Biochemist: The target is the S4 domain-containing protein YaaA from Bacillota: MTNEIKIDTEFIKLEQLLKLASIVDSGGIAKMIIQDELIKVNGEIETRRGRKLYPGDIVEYQGEIFFIK

The starting antibody Fv, numbered sequentially along each chain, is: VH: QVQLVQSGAEVKKPGSSVKVSCKASGYDIEYYVHSWVRQAPGQGLEYLGYINPYKGEANYNEKFKGRVTITADKSTSTAYMELSSLRSEDTAVYYCARAYKRRGYLRAGTVWGQGTMVTVSS VL: DVVMTQSPLSLPVTLGQPASISCRSSQSLLDEDGDIFLNWFQQRPGQSPRRLIYKASSRASGVPDRFSGSGSGTDFTLKISRVEAEDVGVYYCMQGLELPVTFGQGTKLEIK

Here is the predicted structure of the unmutated complex.
Amino acid sequence: MTNEIKIDTEFIKLEQLLKLASIVDSGGIAKMIIQDELIKVNGEIETRRGRKLYPGDIVEYQGEIFFIK
Amino acid sequence: QVQLVQSGAEVKKPGSSVKVSCKASGYDIEYYVHSWVRQAPGQGLEYLGYINPYKGEANYNEKFKGRVTITADKSTSTAYMELSSLRSEDTAVYYCARAYKRRGYLRAGTVWGQGTMVTVSS
Amino acid sequence: DVVMTQSPLSLPVTLGQPASISCRSSQSLLDEDGDIFLNWFQQRPGQSPRRLIYKASSRASGVPDRFSGSGSGTDFTLKISRVEAEDVGVYYCMQGLELPVTFGQGTKLEIK
């Protein structure tokens, strides 16, 4: 399933996306799942919680796809 | 399951055209870039170009500009590569690959088709 | 175009011994976000290419830890700590920072 996430800014940080998409309730939990290598950005494991995500980027978590638009 | 299945092998005469299909399953192609790469017998890999169905934009390696056309059909989940004015040097295995684009950058293909042999002989 | 140069082009290796493949780019592969657009692919005989390493040093899913990548700037290395029979094939480095995407010439790894 693909979830489209619209942003009004130039970018959104990965941890902010996880909160916005209701995957996590806190930055501490976001940090854990990112640093545990559970997140892919554009097909590549991402461990930086401050990773900038721009329109066209794809985030994957537990079989879910989040497309930034 | 995510996969790319390409059309079968083709034998072509010089001066003709070939169109190779690449059917995607297990994902929605409108969110991904699809690139095309070829490999002449015993040789290395050579990039042809890509299509981004989300923006409807394509990019072509200048070496092939004017001879290659890359398209996608969202309704059939299929990407296409057409190469015209074929020469014997175009004999190769042609691969499609799912890729990603970040602004002006192309990330490497993460899922590859099985390849399509195109033989150009007189 | 960014030129990618591999060495060696032919690499016979004894089973269980290490292997090392070099790749040099004609320009830096570091982008403004700090990502390195250097990838290594493996192509086993008769198969499609398979991504081994991305961002110079990160192993793709399912790739054994005997494969490692290193390097920065313009000089990159792929290492196999202990070569196994299944490692036979051709290895390519690839840059995706500048269009057109370009590949190294390939390094054919064989068991001697």

Structural biologist: All structures and binding outcomes here come from computation, not from experiment.

Biochemist: What happens with VH Y31V and VL K55Y?

Structural biologist: Predicted affinity decreases, so the start remains our reference, the best design so far. VH Y31 lies against target T2, E4 and F67 and hydrogen-bonds to E4, while VL K55 bonds to the target I45 backbone. The variant cannot be placed reliably, leaving its contacts unknown.

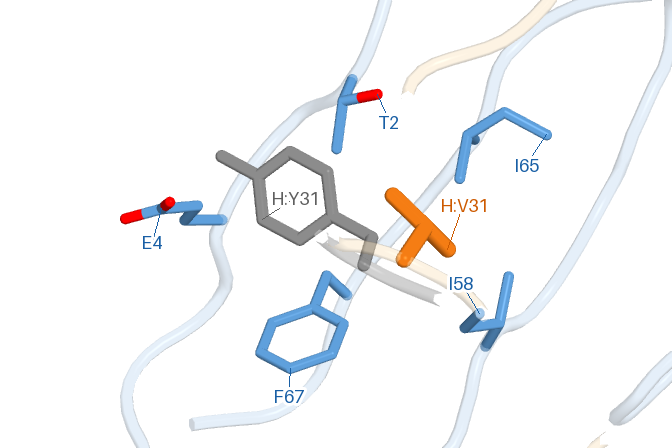
VH Y31V is overlaid near target T2, E4 and F67, with the old side chain gray, the new orange and the target blue. Here and below, any dashes link polar atoms that lie close in one sampled model; only those that persist from model to model count as bonds in the text.

Biochemist: And VH Y32I with VH R102D?

Structural biologist: This is expected to be a weaker binder. It removes the VH R102 charge beside target R51, but also the VH Y32 ring resting on target I58. With no dependable model, the effects cannot be separated.

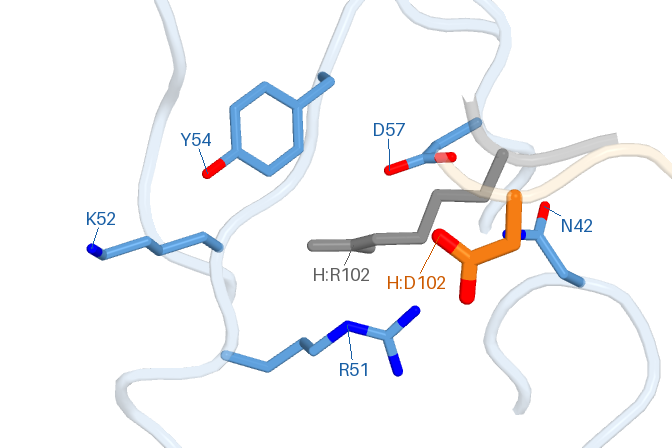
VH R102D is overlaid near target R51, K52 and D57.

Biochemist: How about VH Y31N with VL S61P?

Structural biologist: Predicted affinity falls. VL S61 only grazes target K40, so losing the VH Y31 ring is the likelier cause, though the variant's placement is uncertain.

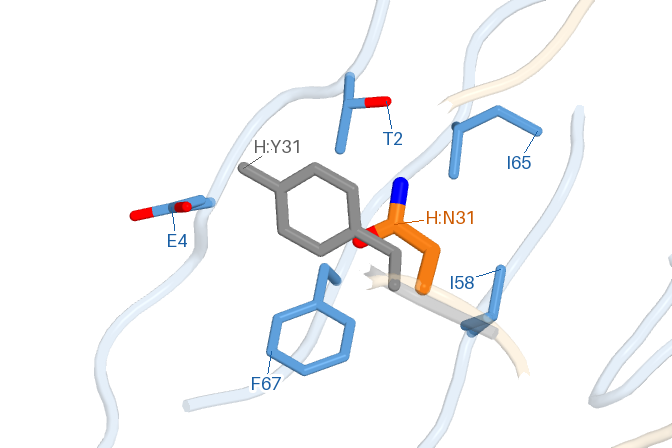
VH Y31N is overlaid near target T2, E4 and F67.

Biochemist: What of VH Y31F, VH T110D and VL D35Q?

Structural biologist: A weaker binder is expected, with no clear binding geometry. Phenylalanine lacks the hydroxyl for bonding to target E4, and glutamine cannot keep the VL D35 salt bridge to target R48. VH T110 has no lasting contact to lose.

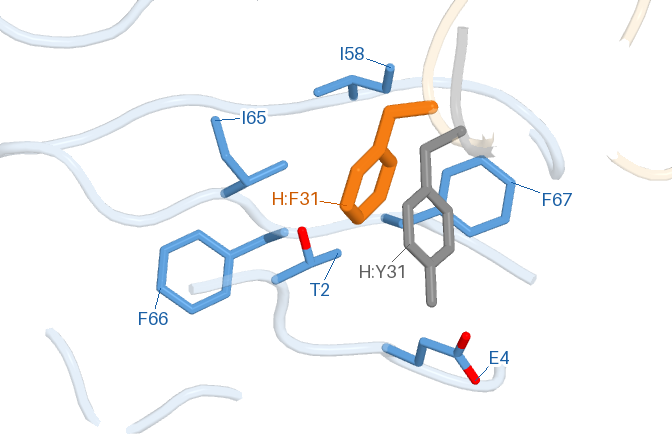
VH Y31F is overlaid near target T2, E4 and F67.

Biochemist: Suppose the step is VH Y31I with VH Y100F.

Structural biologist: Predicted affinity decreases. VH Y100 sits against target N42, G43 and I58 and hydrogen-bonds to E60. Losing its hydroxyl or the VH Y31 ring could matter, but the new contacts are unresolved.

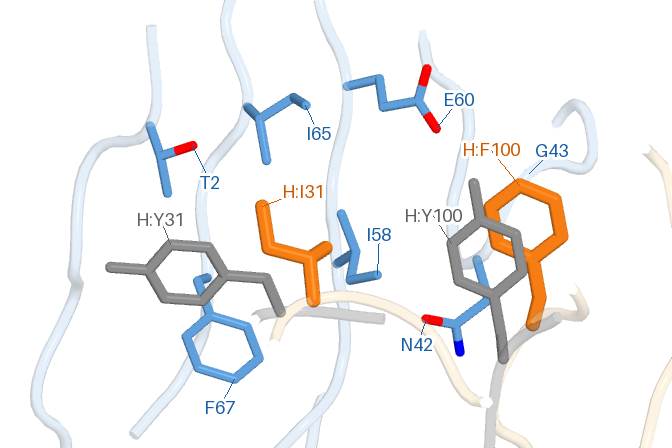
VH Y31I and Y100F appear with target T2, N42, I58, E60 and F67.

Biochemist: What do VH R102T and VL K55Y do?

Structural biologist: Predicted affinity increases, and this becomes the reference. In CDR-H3, VH T102 replaces a positive charge near target R51, fits against target G56 and D57, and hydrogen-bonds to D57. VL Y55 still touches target E44 but loses the I45 backbone bond. Threonine looks like the useful change, although it is not tested alone.

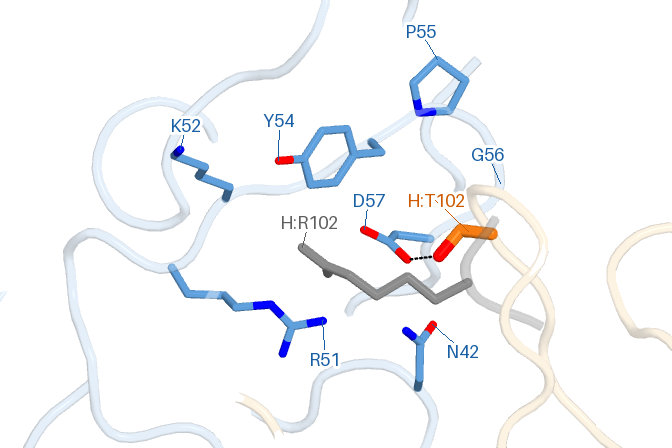
VH R102T appears with target R51, G56 and D57.

Biochemist: Next, VH I29F with VH Y100T?

Structural biologist: This is expected to be a stronger binder, and both substitutions carry forward. VH position 29 makes no steady contact either way, and VH T100 keeps only target N42. Elsewhere, VH D28 gains a hydrogen bond to target T2 and VH R107 a salt bridge to target D57, so the benefit may be indirect.

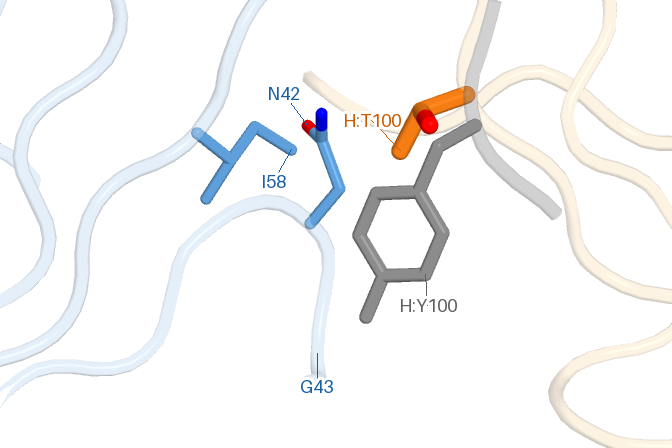
VH Y100T appears with target N42, G43 and I58.

Biochemist: And VH Y31F, VH Y54F and VL D33E together?

Structural biologist: Predicted affinity drops sharply. In the reference, both tyrosines touch target F67, and VL D33 pairs with target K52 and hydrogen-bonds to target Y54. Removing the hydroxyls or lengthening the acid may upset polar contacts, but there is no trustworthy structure to check.

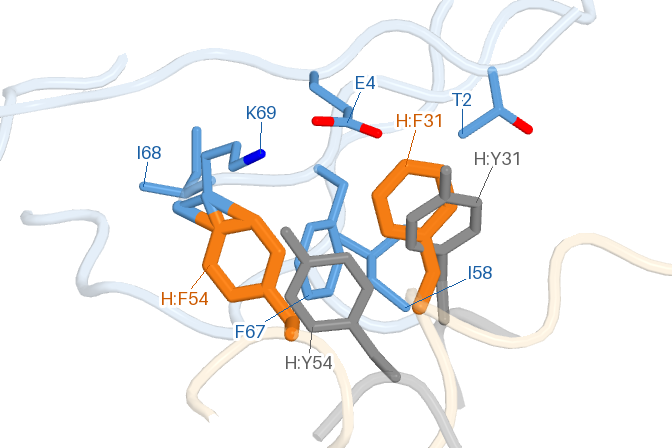
VH Y31F and Y54F appear with target T2, E4 and F67.

Biochemist: What about VH T100Y, VL Y55K and VL A60D?

Structural biologist: Predicted affinity rises, giving a new reference. The restored VH Y100 again covers target N42, G43 and I58. The restored VL K55 regains the target I45 backbone bond and forms a salt bridge with target E46, suiting this acidic loop. VL D60 has no stable contact, and the individual contributions are unknown.

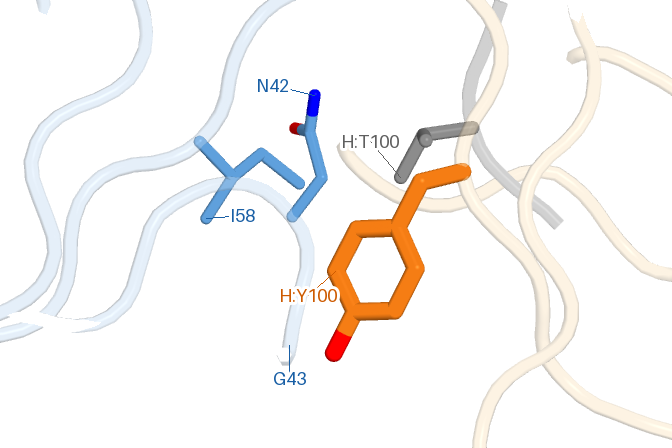
VH T100Y appears with target N42, G43 and I58.

Biochemist: How do VH T102H and VH R107D fare?

Structural biologist: Predicted affinity is essentially unchanged, so the reference stays. Histidine keeps the hydrogen bond to target D57. VH D107 puts a negative charge by target E44 in place of a salt bridge, but VL R51 and K55 now pair with that glutamate, perhaps compensating.

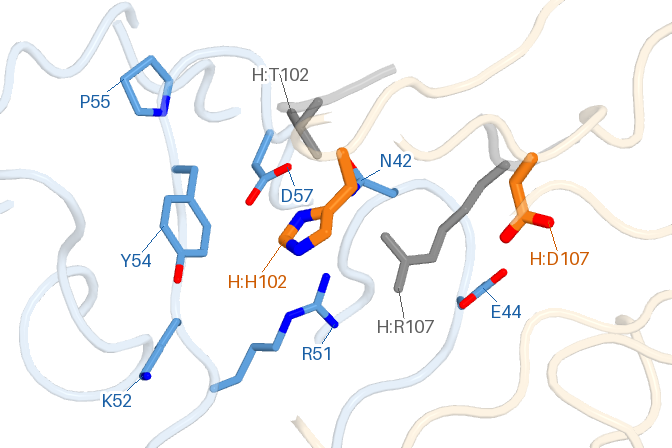
VH T102H and R107D appear with target E44, Y54 and D57.

Biochemist: Then VH Y31G with VH Y54E?

Structural biologist: That is expected to be a much weaker binder. Both rings that lie on target F67 disappear, and neither glycine nor glutamate offers a similar hydrophobic face. That explanation is an inference, since the variant has no settled position.

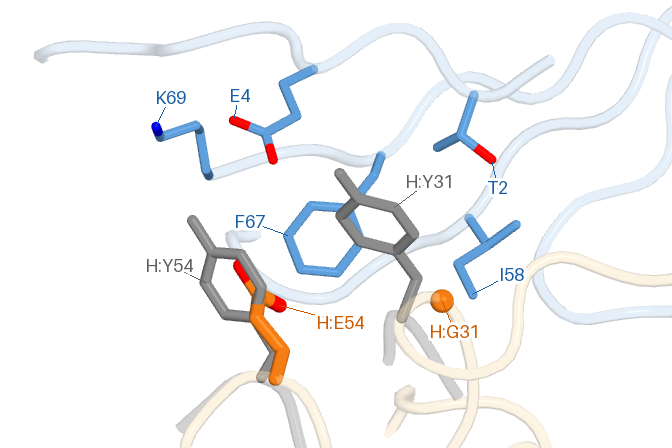
VH Y31G and Y54E are overlaid near target E4, F67 and K69.

Biochemist: What follows from VH R103K and VL D33A?

Structural biologist: Predicted affinity decreases greatly. VH K103 still touches target Y54 but no longer hydrogen-bonds to it. VL A33 keeps the backbone bond to target R48, yet loses the salt bridge to target K52 and the hydrogen bond to target Y54. The antibody also shifts, suggesting that these polar contacts help position it.

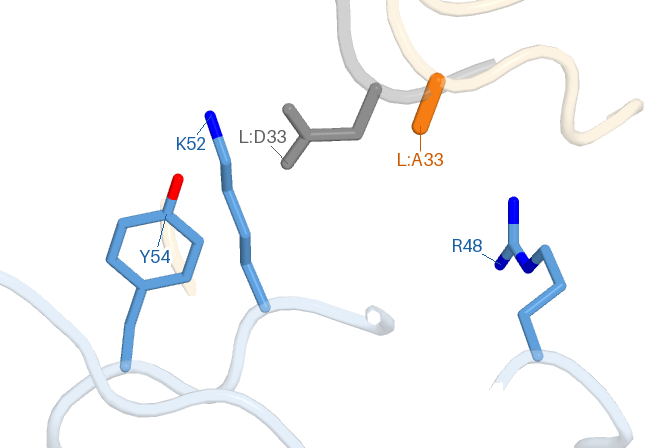
VL D33A appears with target R48, K52 and Y54.

Biochemist: And VH K101A with VH Y105R?

Structural biologist: A stronger binder is expected, and it becomes the reference. VH position 101 only brushes target G56 before and after, and VH position 105 has no persistent contact. VL D33 gains packing against target Y54, and VL K55 is no longer close to target R48, but the substituted residues' own contacts do not explain the gain.

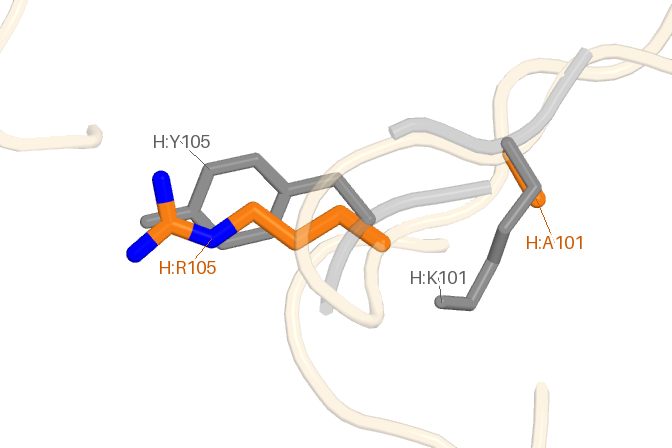
VH K101A and Y105R appear with no target residue close enough to draw.

Biochemist: What about VH R103Q, VL Y54V and VL K55H?

Structural biologist: Predicted affinity goes down. VH Q103 still meets target Y54, and both new VL residues touch target E44, with histidine hydrogen-bonding to it. However, neither keeps its predecessor's bond to the target I45 backbone, a plausible cost.

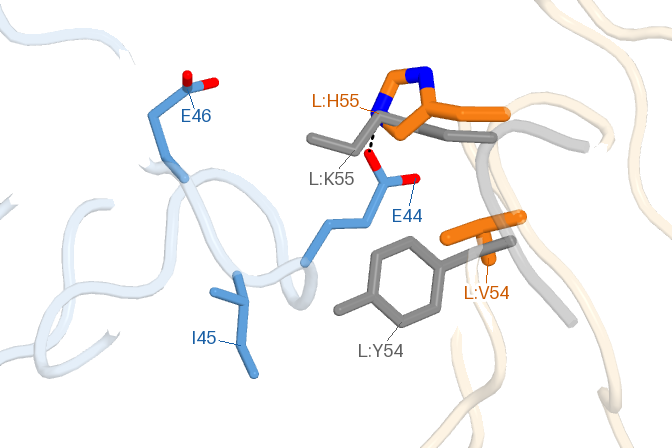
VL K55H and Y54V appear with target E44, I45 and E46.

Biochemist: How does VH Y100W with VL Y54K compare?

Structural biologist: It is expected to bind more weakly. Tryptophan covers the same target residues as tyrosine, while lysine at the VL framework position loses the target I45 backbone bond. VH D28 also loses contacts with target T2, so the cost may be spread out.

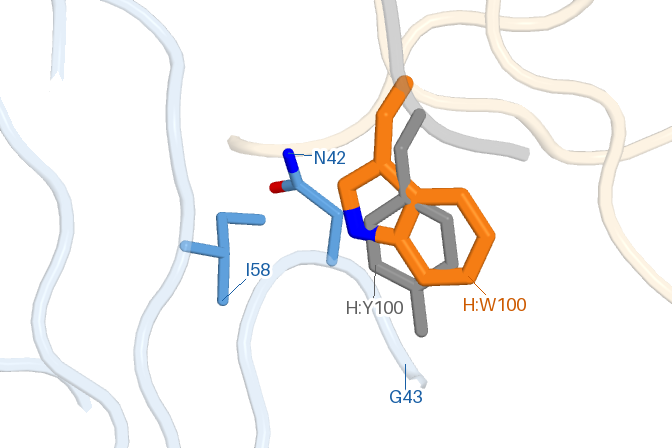
VH Y100W appears with target N42, G43 and I58.

Biochemist: And a step with VH Y32V and VL D33E?

Structural biologist: Predicted affinity decreases. The smaller valine hardly reaches target I58. VL E33 retains the hydrogen bond to target Y54 but loses the salt bridge to target K52, so side-chain length may matter as well as charge.

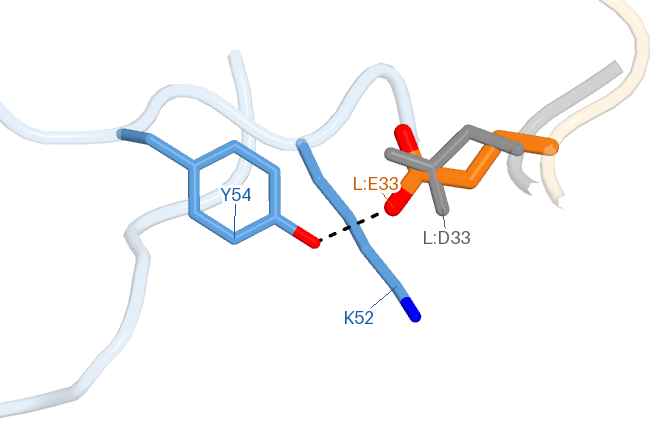
VL D33E appears with target K52 and Y54.

Biochemist: What happens with VH R103T, VL D35K and VL Y54L?

Structural biologist: A far weaker binder is expected. VH T103 lets go of target Y54, and VL L54 loses the target I45 backbone bond. VL K35 gives up the salt bridge to target R48 and sits near target R51, where repulsion is likely. The antibody shifts, and VH T102 loses target D57.

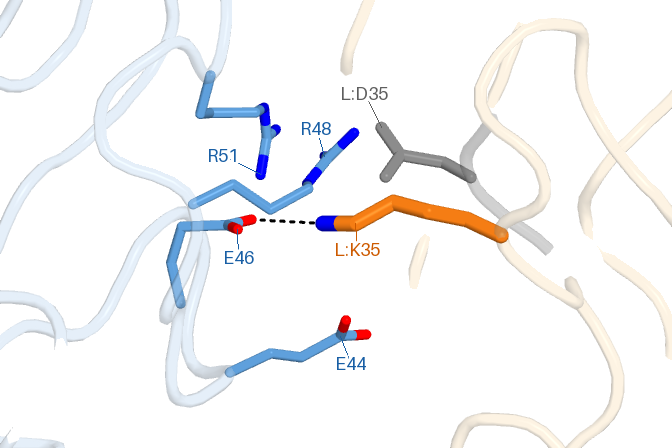
VL D35K appears with target E46, R48 and R51.

Biochemist: What about VH Y31R with VL D33W?

Structural biologist: Predicted affinity falls steeply. VH R31 keeps the tyrosine's packing partners and forms a salt bridge with target E4. But VL W33 loses the charge pairing with target K52 and the contacts with target Y54, and VH D28 loosens from target T2. Either substitution could contribute.

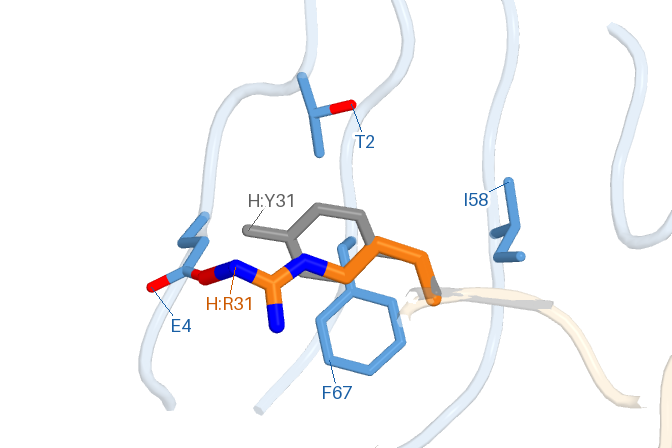
VH Y31R appears with target T2, E4 and F67.

Biochemist: Which design is best overall?

Structural biologist: The reference carrying VH I29F, K101A, R102T and Y105R with VL A60D, which is expected to be a much stronger binder than the start. Its interface is modelled with confidence, and its sequence is: VH: QVQLVQSGAEVKKPGSSVKVSCKASGYDFEYYVHSWVRQAPGQGLEYLGYINPYKGEANYNEKFKGRVTITADKSTSTAYMELSSLRSEDTAVYYCARAYATRGRLRAGTVWGQGTMVTVSS VL: DVVMTQSPLSLPVTLGQPASISCRSSQSLLDEDGDIFLNWFQQRPGQSPRRLIYKASSRDSGVPDRFSGSGSGTDFTLKISRVEAEDVGVYYCMQGLELPVTFGQGTKLEIK

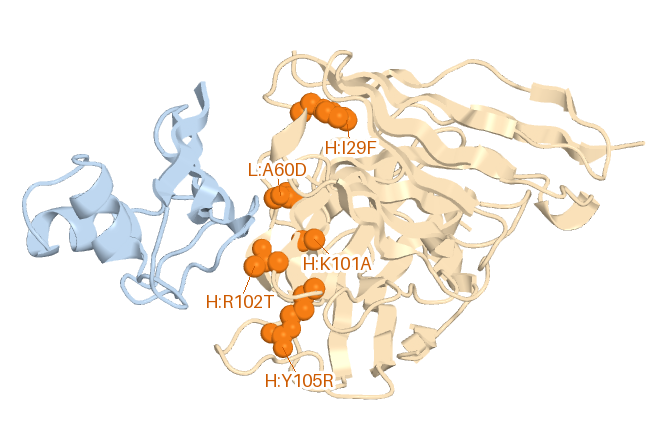
The whole final complex shows the target pale blue, the binder pale orange and side chains differing from the start as orange spheres.

Biochemist: So what does this target want from a binder?

Structural biologist: The predictions favor aromatic side chains over the target's strands: VH Y31 and Y54 on target F67, and VH Y32 and Y100 on target I58, although threonine at VH 100 also appears in an improved design. At VH 102, they favor a neutral hydrogen-bonding partner for target D57, such as threonine or perhaps histidine.

Along the target's loops, they favor aspartates at VL 33 and 35 facing target K52 and R48, VH R103 against target Y54, and VL Y54 and K55 reaching the target I45 backbone.

They disfavor variants that replace VH Y31, shrink VH Y32, alter either of those aspartates or remove the VL Y54 hydroxyl. Because the substitutions come in groups, these are patterns across variants, and no single residue's effect is isolated.